# Antibody substitutions at the surface of TsaE

The target is TsaE from Cytophagia, a protein of tRNA threonylcarbamoyladenosine biosynthesis. The site spans loops, helices and a little strand, mixing acidic side chains with aromatic ones.

Target sequence: MSPWDKYSITELPEIAASLLRETKDYPNVWLFRGEMGAGKTTLIKEICHQLGVAQSVQSPTFSLVNEYVDGKGKPVYHFDLYRLKNAQEAFDIGLEEYLDSGHLCLVEWPEQAEEFWTFEHLELNVSHVDDAHRKLEVVWRRY

Starting antibody Fv: VH: QVQLQESGPGLVKPSQTLSLTCSFSGFNFPFSRADVGWIRQPSGKGLEWLAYIQWNDEKYYNPSLKSRLTISKDTSKNQVSLKITSVTAADTAVYFCARISRRPFGYWGQGTLVTVSS VL: DIQMTQSTSSLSASVGDRVTITCRASQRIDKLLAWYQQKPGKAVKLLIYYASLRRSGVPSRFSGSGSGTDYTLTISSLQQEDFATYFCQQDYTRPPTFGQGTKLEIK

All structures and binding effects here are computed rather than measured. Numbering runs sequentially along each chain, without an antibody numbering scheme. Each step modifies the parent sequence, meaning the best design so far.

## The heavy-chain loops and CDR-L2

Does combining heavy-chain R33M, Y60H, R99M and S101N reduce affinity? Yes, predicted affinity falls sharply. In the parent sequence, Arg33 hydrogen-bonds to the backbone of target Lys24 and Tyr26, Arg99 and Ser101 bond to target Asp100, and Tyr60 has no lasting contact. Methionine side chains cannot donate such bonds, but the variant cannot be placed reliably, and no single substitution can be blamed.

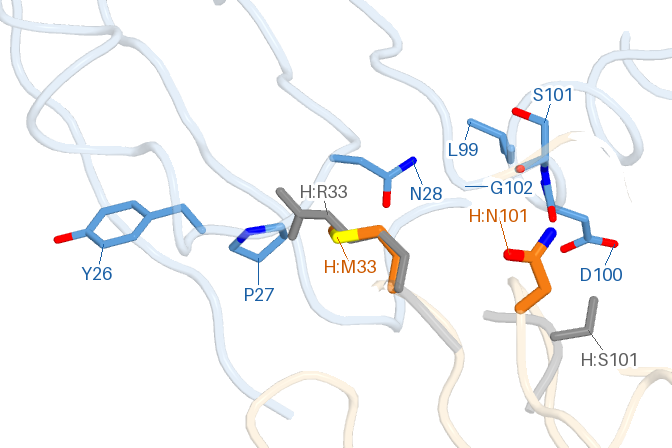
Heavy-chain R33M and S101N overlaid on the parent pose near target Tyr26 and Asp100, with old side chains gray, new ones orange and target residues blue. The close-ups each come from a single predicted structure, whose polar contacts are dashed; only those that persist from model to model count as bonds in the text.

What is the expected effect of heavy-chain N28H? It is expected to diminish binding greatly. Asn28 in CDR-H1 makes a backbone hydrogen bond to target His103, while the variant's placement is uncertain. Histidine has the same backbone atoms, so this contact does not explain the loss.

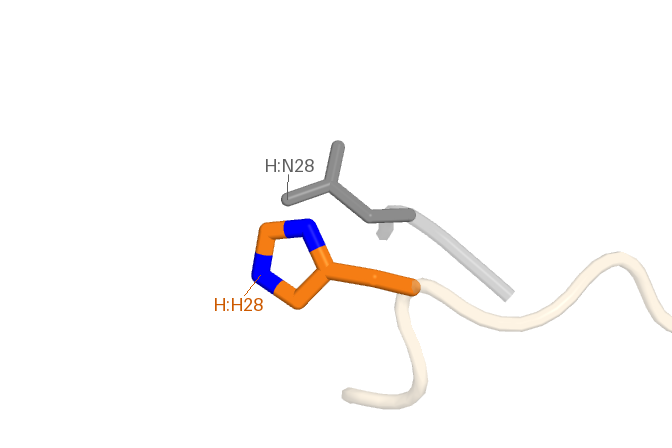
Heavy-chain N28H overlaid on the parent pose, with no target residue close enough to draw.

With heavy-chain R99P and light-chain L53I, R54L and S56H, would the antibody hold on more firmly? No, far less firmly, according to the prediction. Besides the Arg99 bond, this set alters CDR-L2, where Leu53 rests on target Phe91, Glu115 and Phe116, Arg54 grazes target Gln88 and Phe91, and Ser56 bonds to target Glu96. Proline may distort CDR-H3, though no dependable pose emerges and the effects cannot be separated.

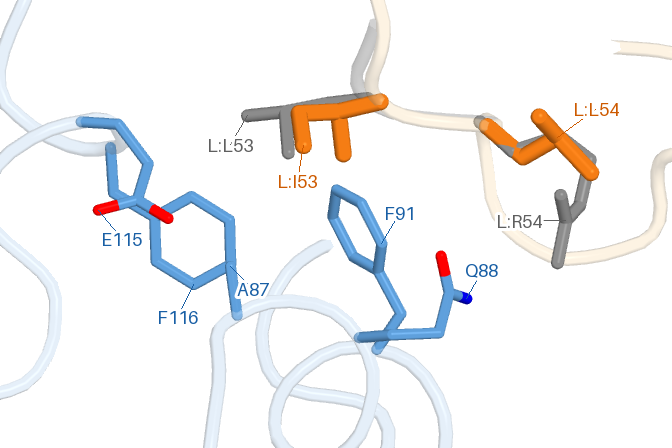
Light-chain L53I and R54L overlaid on the parent pose near target Gln88, Phe91, Glu115 and Phe116.

What happens to binding when heavy-chain S101G is introduced? Predicted binding drops steeply. Ser101 in CDR-H3 hydrogen-bonds to target Asp100, and the glycine variant has no clear binding position. Losing the hydroxyl and loosening the loop could both contribute.

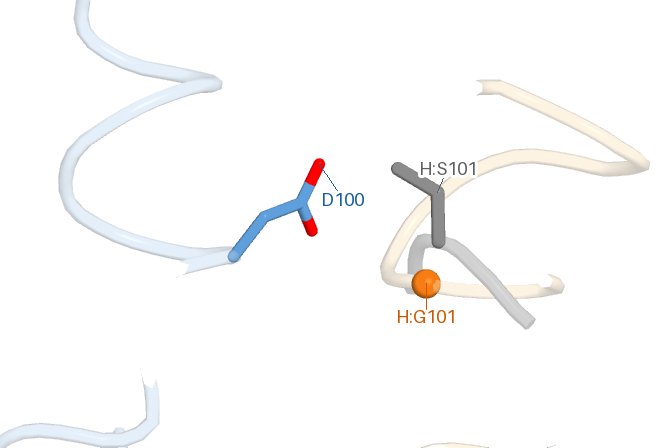
Heavy-chain S101G beside target Asp100.

Suppose heavy-chain R99H is swapped in: is that an upgrade? No, it is a large predicted downgrade. Arg99 in CDR-H3 hydrogen-bonds to the backbone of target Asp100. Histidine is shorter and mostly neutral, so it may suit this acidic spot poorly, although its own contacts remain uncertain.

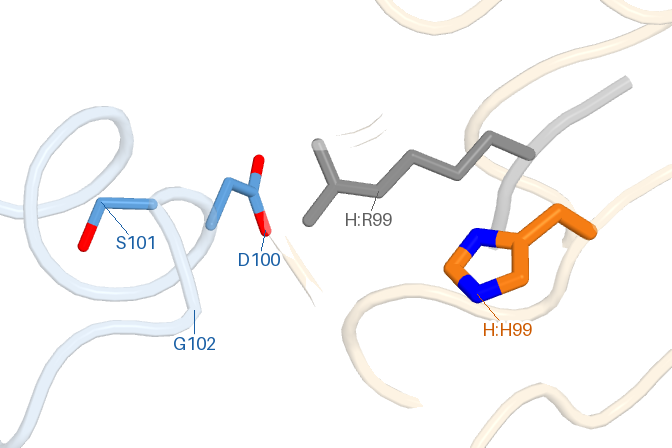
Heavy-chain R99H beside target Asp100, Ser101 and Gly102.

Does heavy-chain R103F reduce affinity? Yes, computed affinity decreases greatly. Arg103 in CDR-H3 bonds to the backbone of target Thr118 and lies against that residue and Tyr143. A phenyl ring cannot supply the hydrogen bond, which may be why no convincing complex emerges.

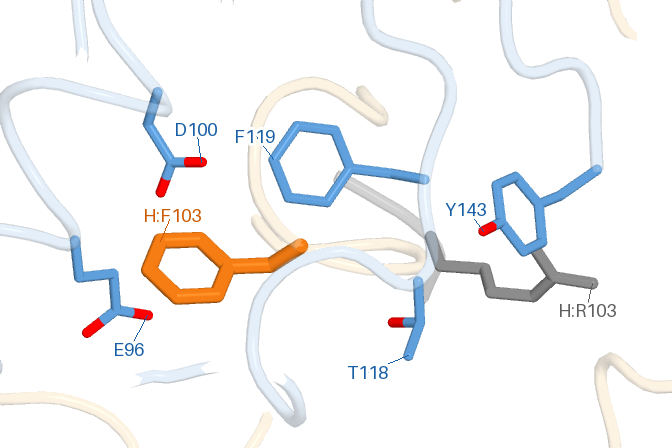
Heavy-chain R103F overlaid on the parent pose near target Thr118, Phe119 and Tyr143.

How is light-chain Y50R expected to affect binding? It should diminish binding, though less severely than the preceding substitutions. Tyr50 in CDR-L2 sits against target Glu115 and Thr118, while the arginine variant cannot be positioned with confidence. The ring's fit may matter more than a positive charge near the glutamate.

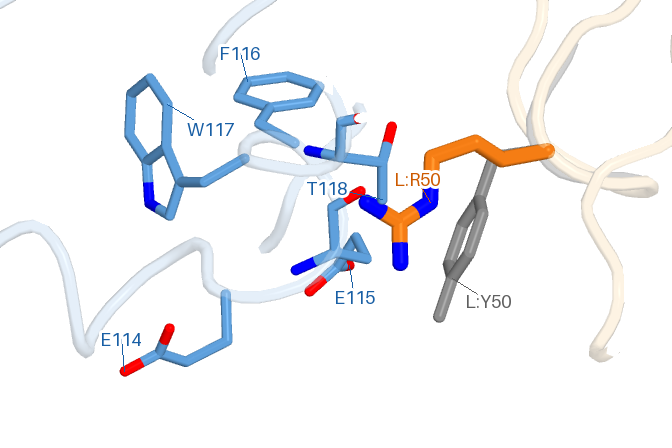
Light-chain Y50R overlaid on the parent pose near target Glu114, Glu115 and Thr118.

## CDR-H2 and the surrounding interface

If the antibody carried heavy-chain Q54K, would it hold on more firmly? Yes, much more firmly, in the prediction. Gln54 in CDR-H2 only brushes target Glu120, whereas lysine forms a salt bridge with it, so the added reach and complementary charge probably account for the gain. Heavy-chain Trp55 also gains contact with target Pro27, while heavy-chain Tyr107 eases off target Asp100. Q54K joins the parent sequence.

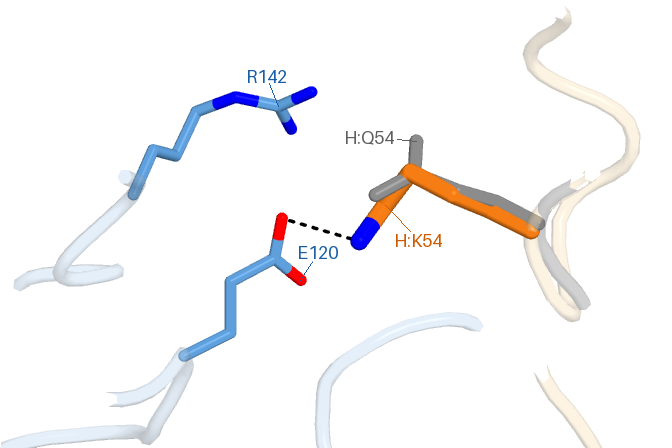
Heavy-chain Q54K beside target Glu120 and Arg142.

What happens with heavy-chain E58F and Y107N plus light-chain Y49R and L53N? Modelled binding decreases sharply. Heavy-chain position 58 loses a salt bridge to target Arg142, and 107 loses its faint contact with target Asp100. Light-chain framework position 49 trades packing on target Phe91 for salt bridges to Glu96 and Asp100, while 53 gives up close contact with target Phe91 and Phe116.

Elsewhere, light-chain Ser56 gains a hydrogen bond to target Glu97, and heavy-chain Arg103 loses its bond to target Thr118. The new charge pairs apparently cannot offset the combined losses.

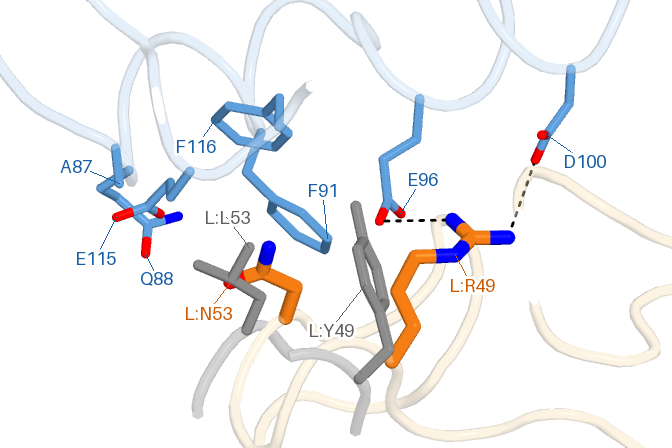
Light-chain L53N and Y49R among target Phe91, Glu96, Asp100 and Phe116.

Would swapping in light-chain R55S be an upgrade? No, it is a predicted downgrade. Arg55 in CDR-L2 lies against target Glu96 and forms a salt bridge with it, whereas serine offers only a hydrogen bond. The bond from heavy-chain Ser101 to target Asp100 also disappears. A long, positive side chain seems the better match here.

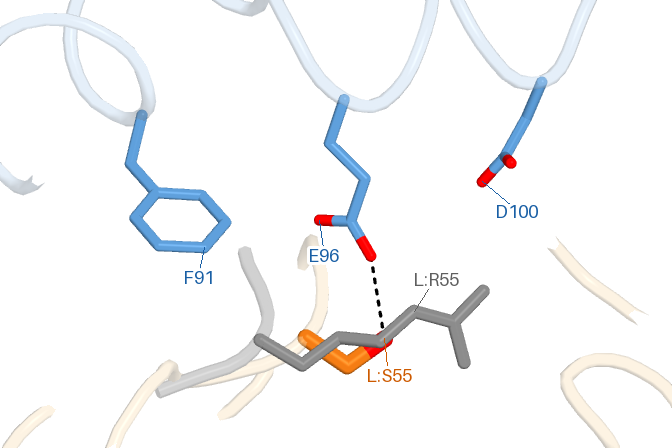
Light-chain R55S beside target Phe91, Glu96 and Asp100.

Does heavy-chain D35R reduce affinity? Yes, predicted affinity is far lower. Asp35 in CDR-H1 has no stable target contact and the variant has no reliable pose, so contacts offer no explanation. A bulky residue of opposite charge might disturb the antibody's own loops.

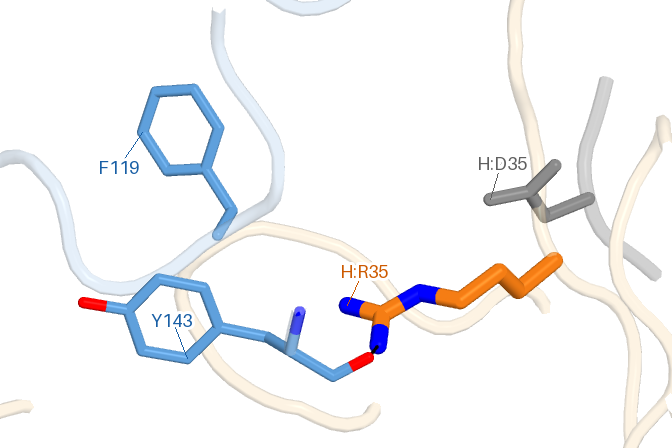
Heavy-chain D35R with target Phe119 and Tyr143.

What is the expected effect of heavy-chain F29R and E58Q with light-chain R55K and R94V? They are expected to weaken binding greatly. In the parent sequence, heavy-chain Phe29 skims target Asp100 and Ser101, and light-chain Arg94 in CDR-L3 skims target Tyr143. Heavy-chain Glu58 and light-chain Arg55 form salt bridges with target Arg142 and Glu96, respectively. The variant's geometry is unresolved, leaving the cause open.

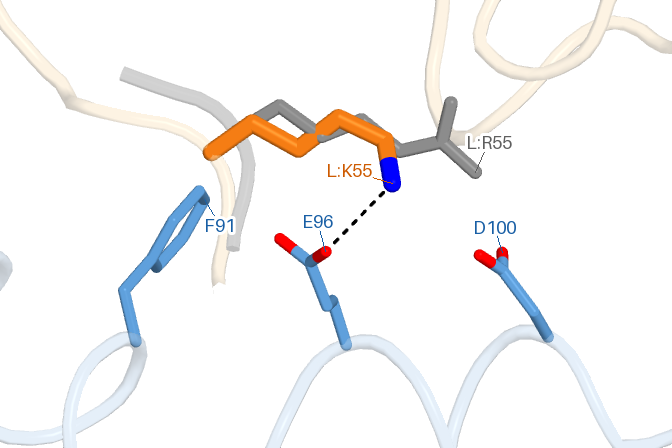
Light-chain R55K beside target Phe91, Glu96 and Asp100.

With heavy-chain Y60F, would the antibody grip more firmly? No, its predicted grip is about the same, and the parent sequence is kept. Neither ring at this CDR-H2 position steadily touches the target. The salt bridge from heavy-chain Glu58 to target Arg142 is lost, suggesting that it contributes little.

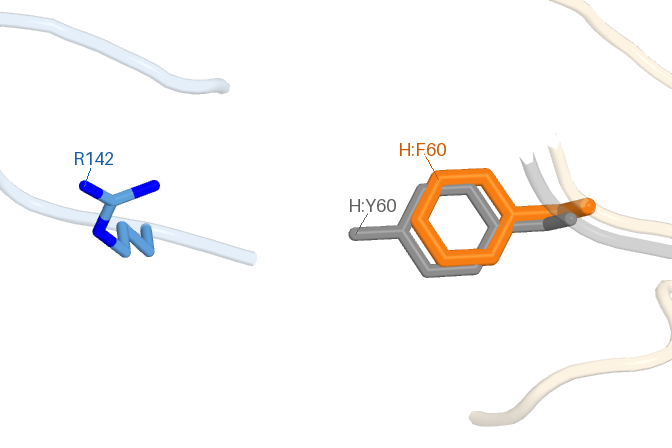
Heavy-chain Y60F with target Arg142.

## Around CDR-H1 and CDR-H3

What happens when heavy-chain P30E, E58S, R102M and Y107R are introduced together? Predicted binding increases greatly. In CDR-H1, Pro30 rests on target Gly102 and His103. Glutamate keeps the Gly102 contact and adds a salt bridge to target Lys74 and a bond between its backbone and that of target Ser101. In CDR-H3, Arg102 forms salt bridges with target Glu96 and Asp100. Methionine gives these up, nestling among target Phe91, Glu96, Phe116 and Phe119, with a backbone bond to Asp100. Its flexible, nonpolar side chain plausibly suits those rings.

Neither heavy-chain Ser58 nor Arg107 has a steady target contact. Heavy-chain Trp55 gains a bond to target Glu120, and heavy-chain Arg33 and Arg99 gain packing, while heavy-chain Asn28 and light-chain Ser56 lose backbone bonds. The credit belongs to the set, and all four substitutions enter the parent sequence.

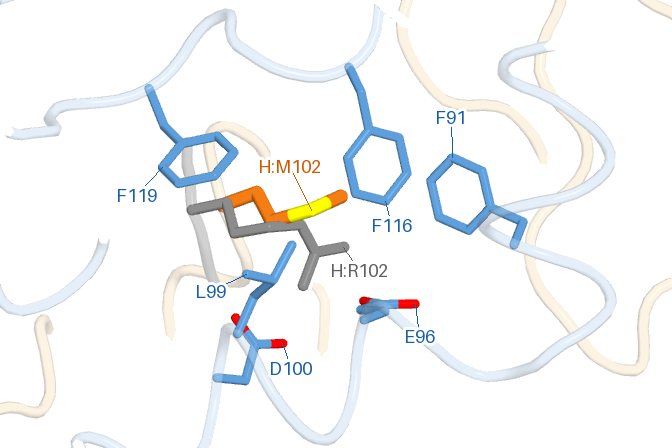
Heavy-chain R102M among target Phe91, Glu96, Asp100, Phe116 and Phe119.

Suppose heavy-chain N28S, E30P and D35N are swapped in with light-chain L32F: is that an upgrade? No, it is a large computed downgrade. Proline regains contact with target His103 but forfeits the links to target Lys74 and Ser101. The other positions change little: heavy-chain 28 still grazes the target, 35 stays clear, and light-chain 32 still meets target Thr118. Light-chain Tyr49 loses bonds to target Phe116 and Thr118, and heavy-chain Arg99 loses packing on target Asp100. This fits a useful role for Glu30 without isolating it.

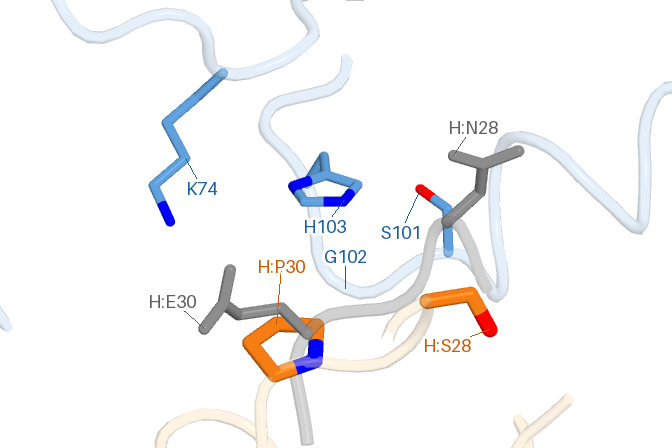
Heavy-chain E30P and N28S near target Lys74, Ser101, Gly102 and His103.

Does heavy-chain R103V reduce affinity? Yes, modelled affinity falls a long way. Valine touches target Phe91 but abandons arginine's contacts with target Thr118 and Tyr143. Since phenylalanine also fares poorly here, the position probably needs both reach and a hydrogen-bond donor.

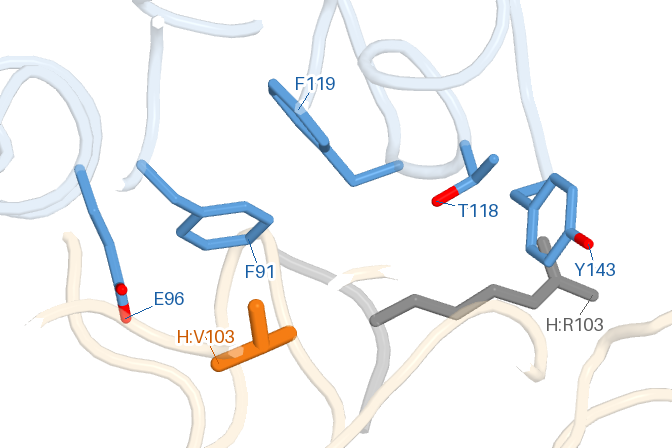
Heavy-chain R103V near target Phe91, Thr118 and Tyr143.

## The whole interface

The best design overall carries heavy-chain P30E, Q54K, E58S, R102M and Y107R. It is predicted to bind far better than the start, with a confidently modelled interface.

Its sequence: VH: QVQLQESGPGLVKPSQTLSLTCSFSGFNFEFSRADVGWIRQPSGKGLEWLAYIKWNDSKYYNPSLKSRLTISKDTSKNQVSLKITSVTAADTAVYFCARISMRPFGRWGQGTLVTVSS VL: DIQMTQSTSSLSASVGDRVTITCRASQRIDKLLAWYQQKPGKAVKLLIYYASLRRSGVPSRFSGSGSGTDYTLTISSLQQEDFATYFCQQDYTRPPTFGQGTKLEIK

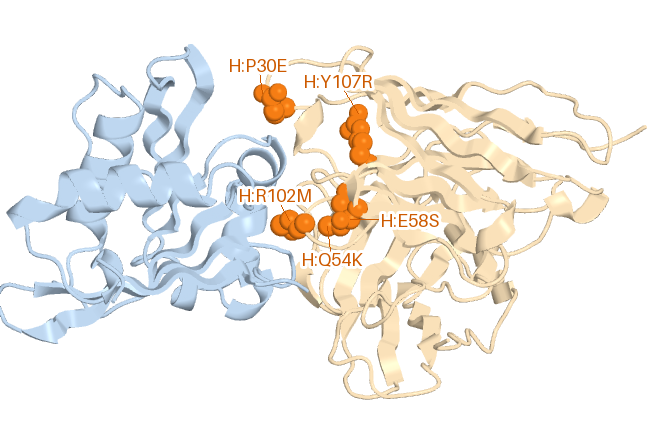
The whole final complex, with the target pale blue, the antibody pale orange and side chains that differ from the start as orange spheres.

The predictions favor charges matched to particular partners. The clearest case is heavy-chain Lys54 facing target Glu120, followed by light-chain Arg55 at target Glu96. They also favor an acidic heavy-chain residue 30 beside target Lys74 and a flexible, nonpolar heavy-chain residue 102 among the target's phenylalanines, although the evidence for both comes from grouped substitutions.

In CDR-H3, they favor keeping hydrogen-bond donors: Arg99 and Ser101 for target Asp100, and Arg103 for the backbone of target Thr118. On the light chain, they favor aromatic Tyr50 against target Glu115 and Thr118 and, less certainly, Tyr49 and Leu53 against target Phe91.

They argue against stripping those donors, replacing light-chain packing with charge merely because the target is acidic nearby, and placing histidine at heavy-chain 28 or arginine at heavy-chain 35. Even a position with no steady target contact can be costly to change.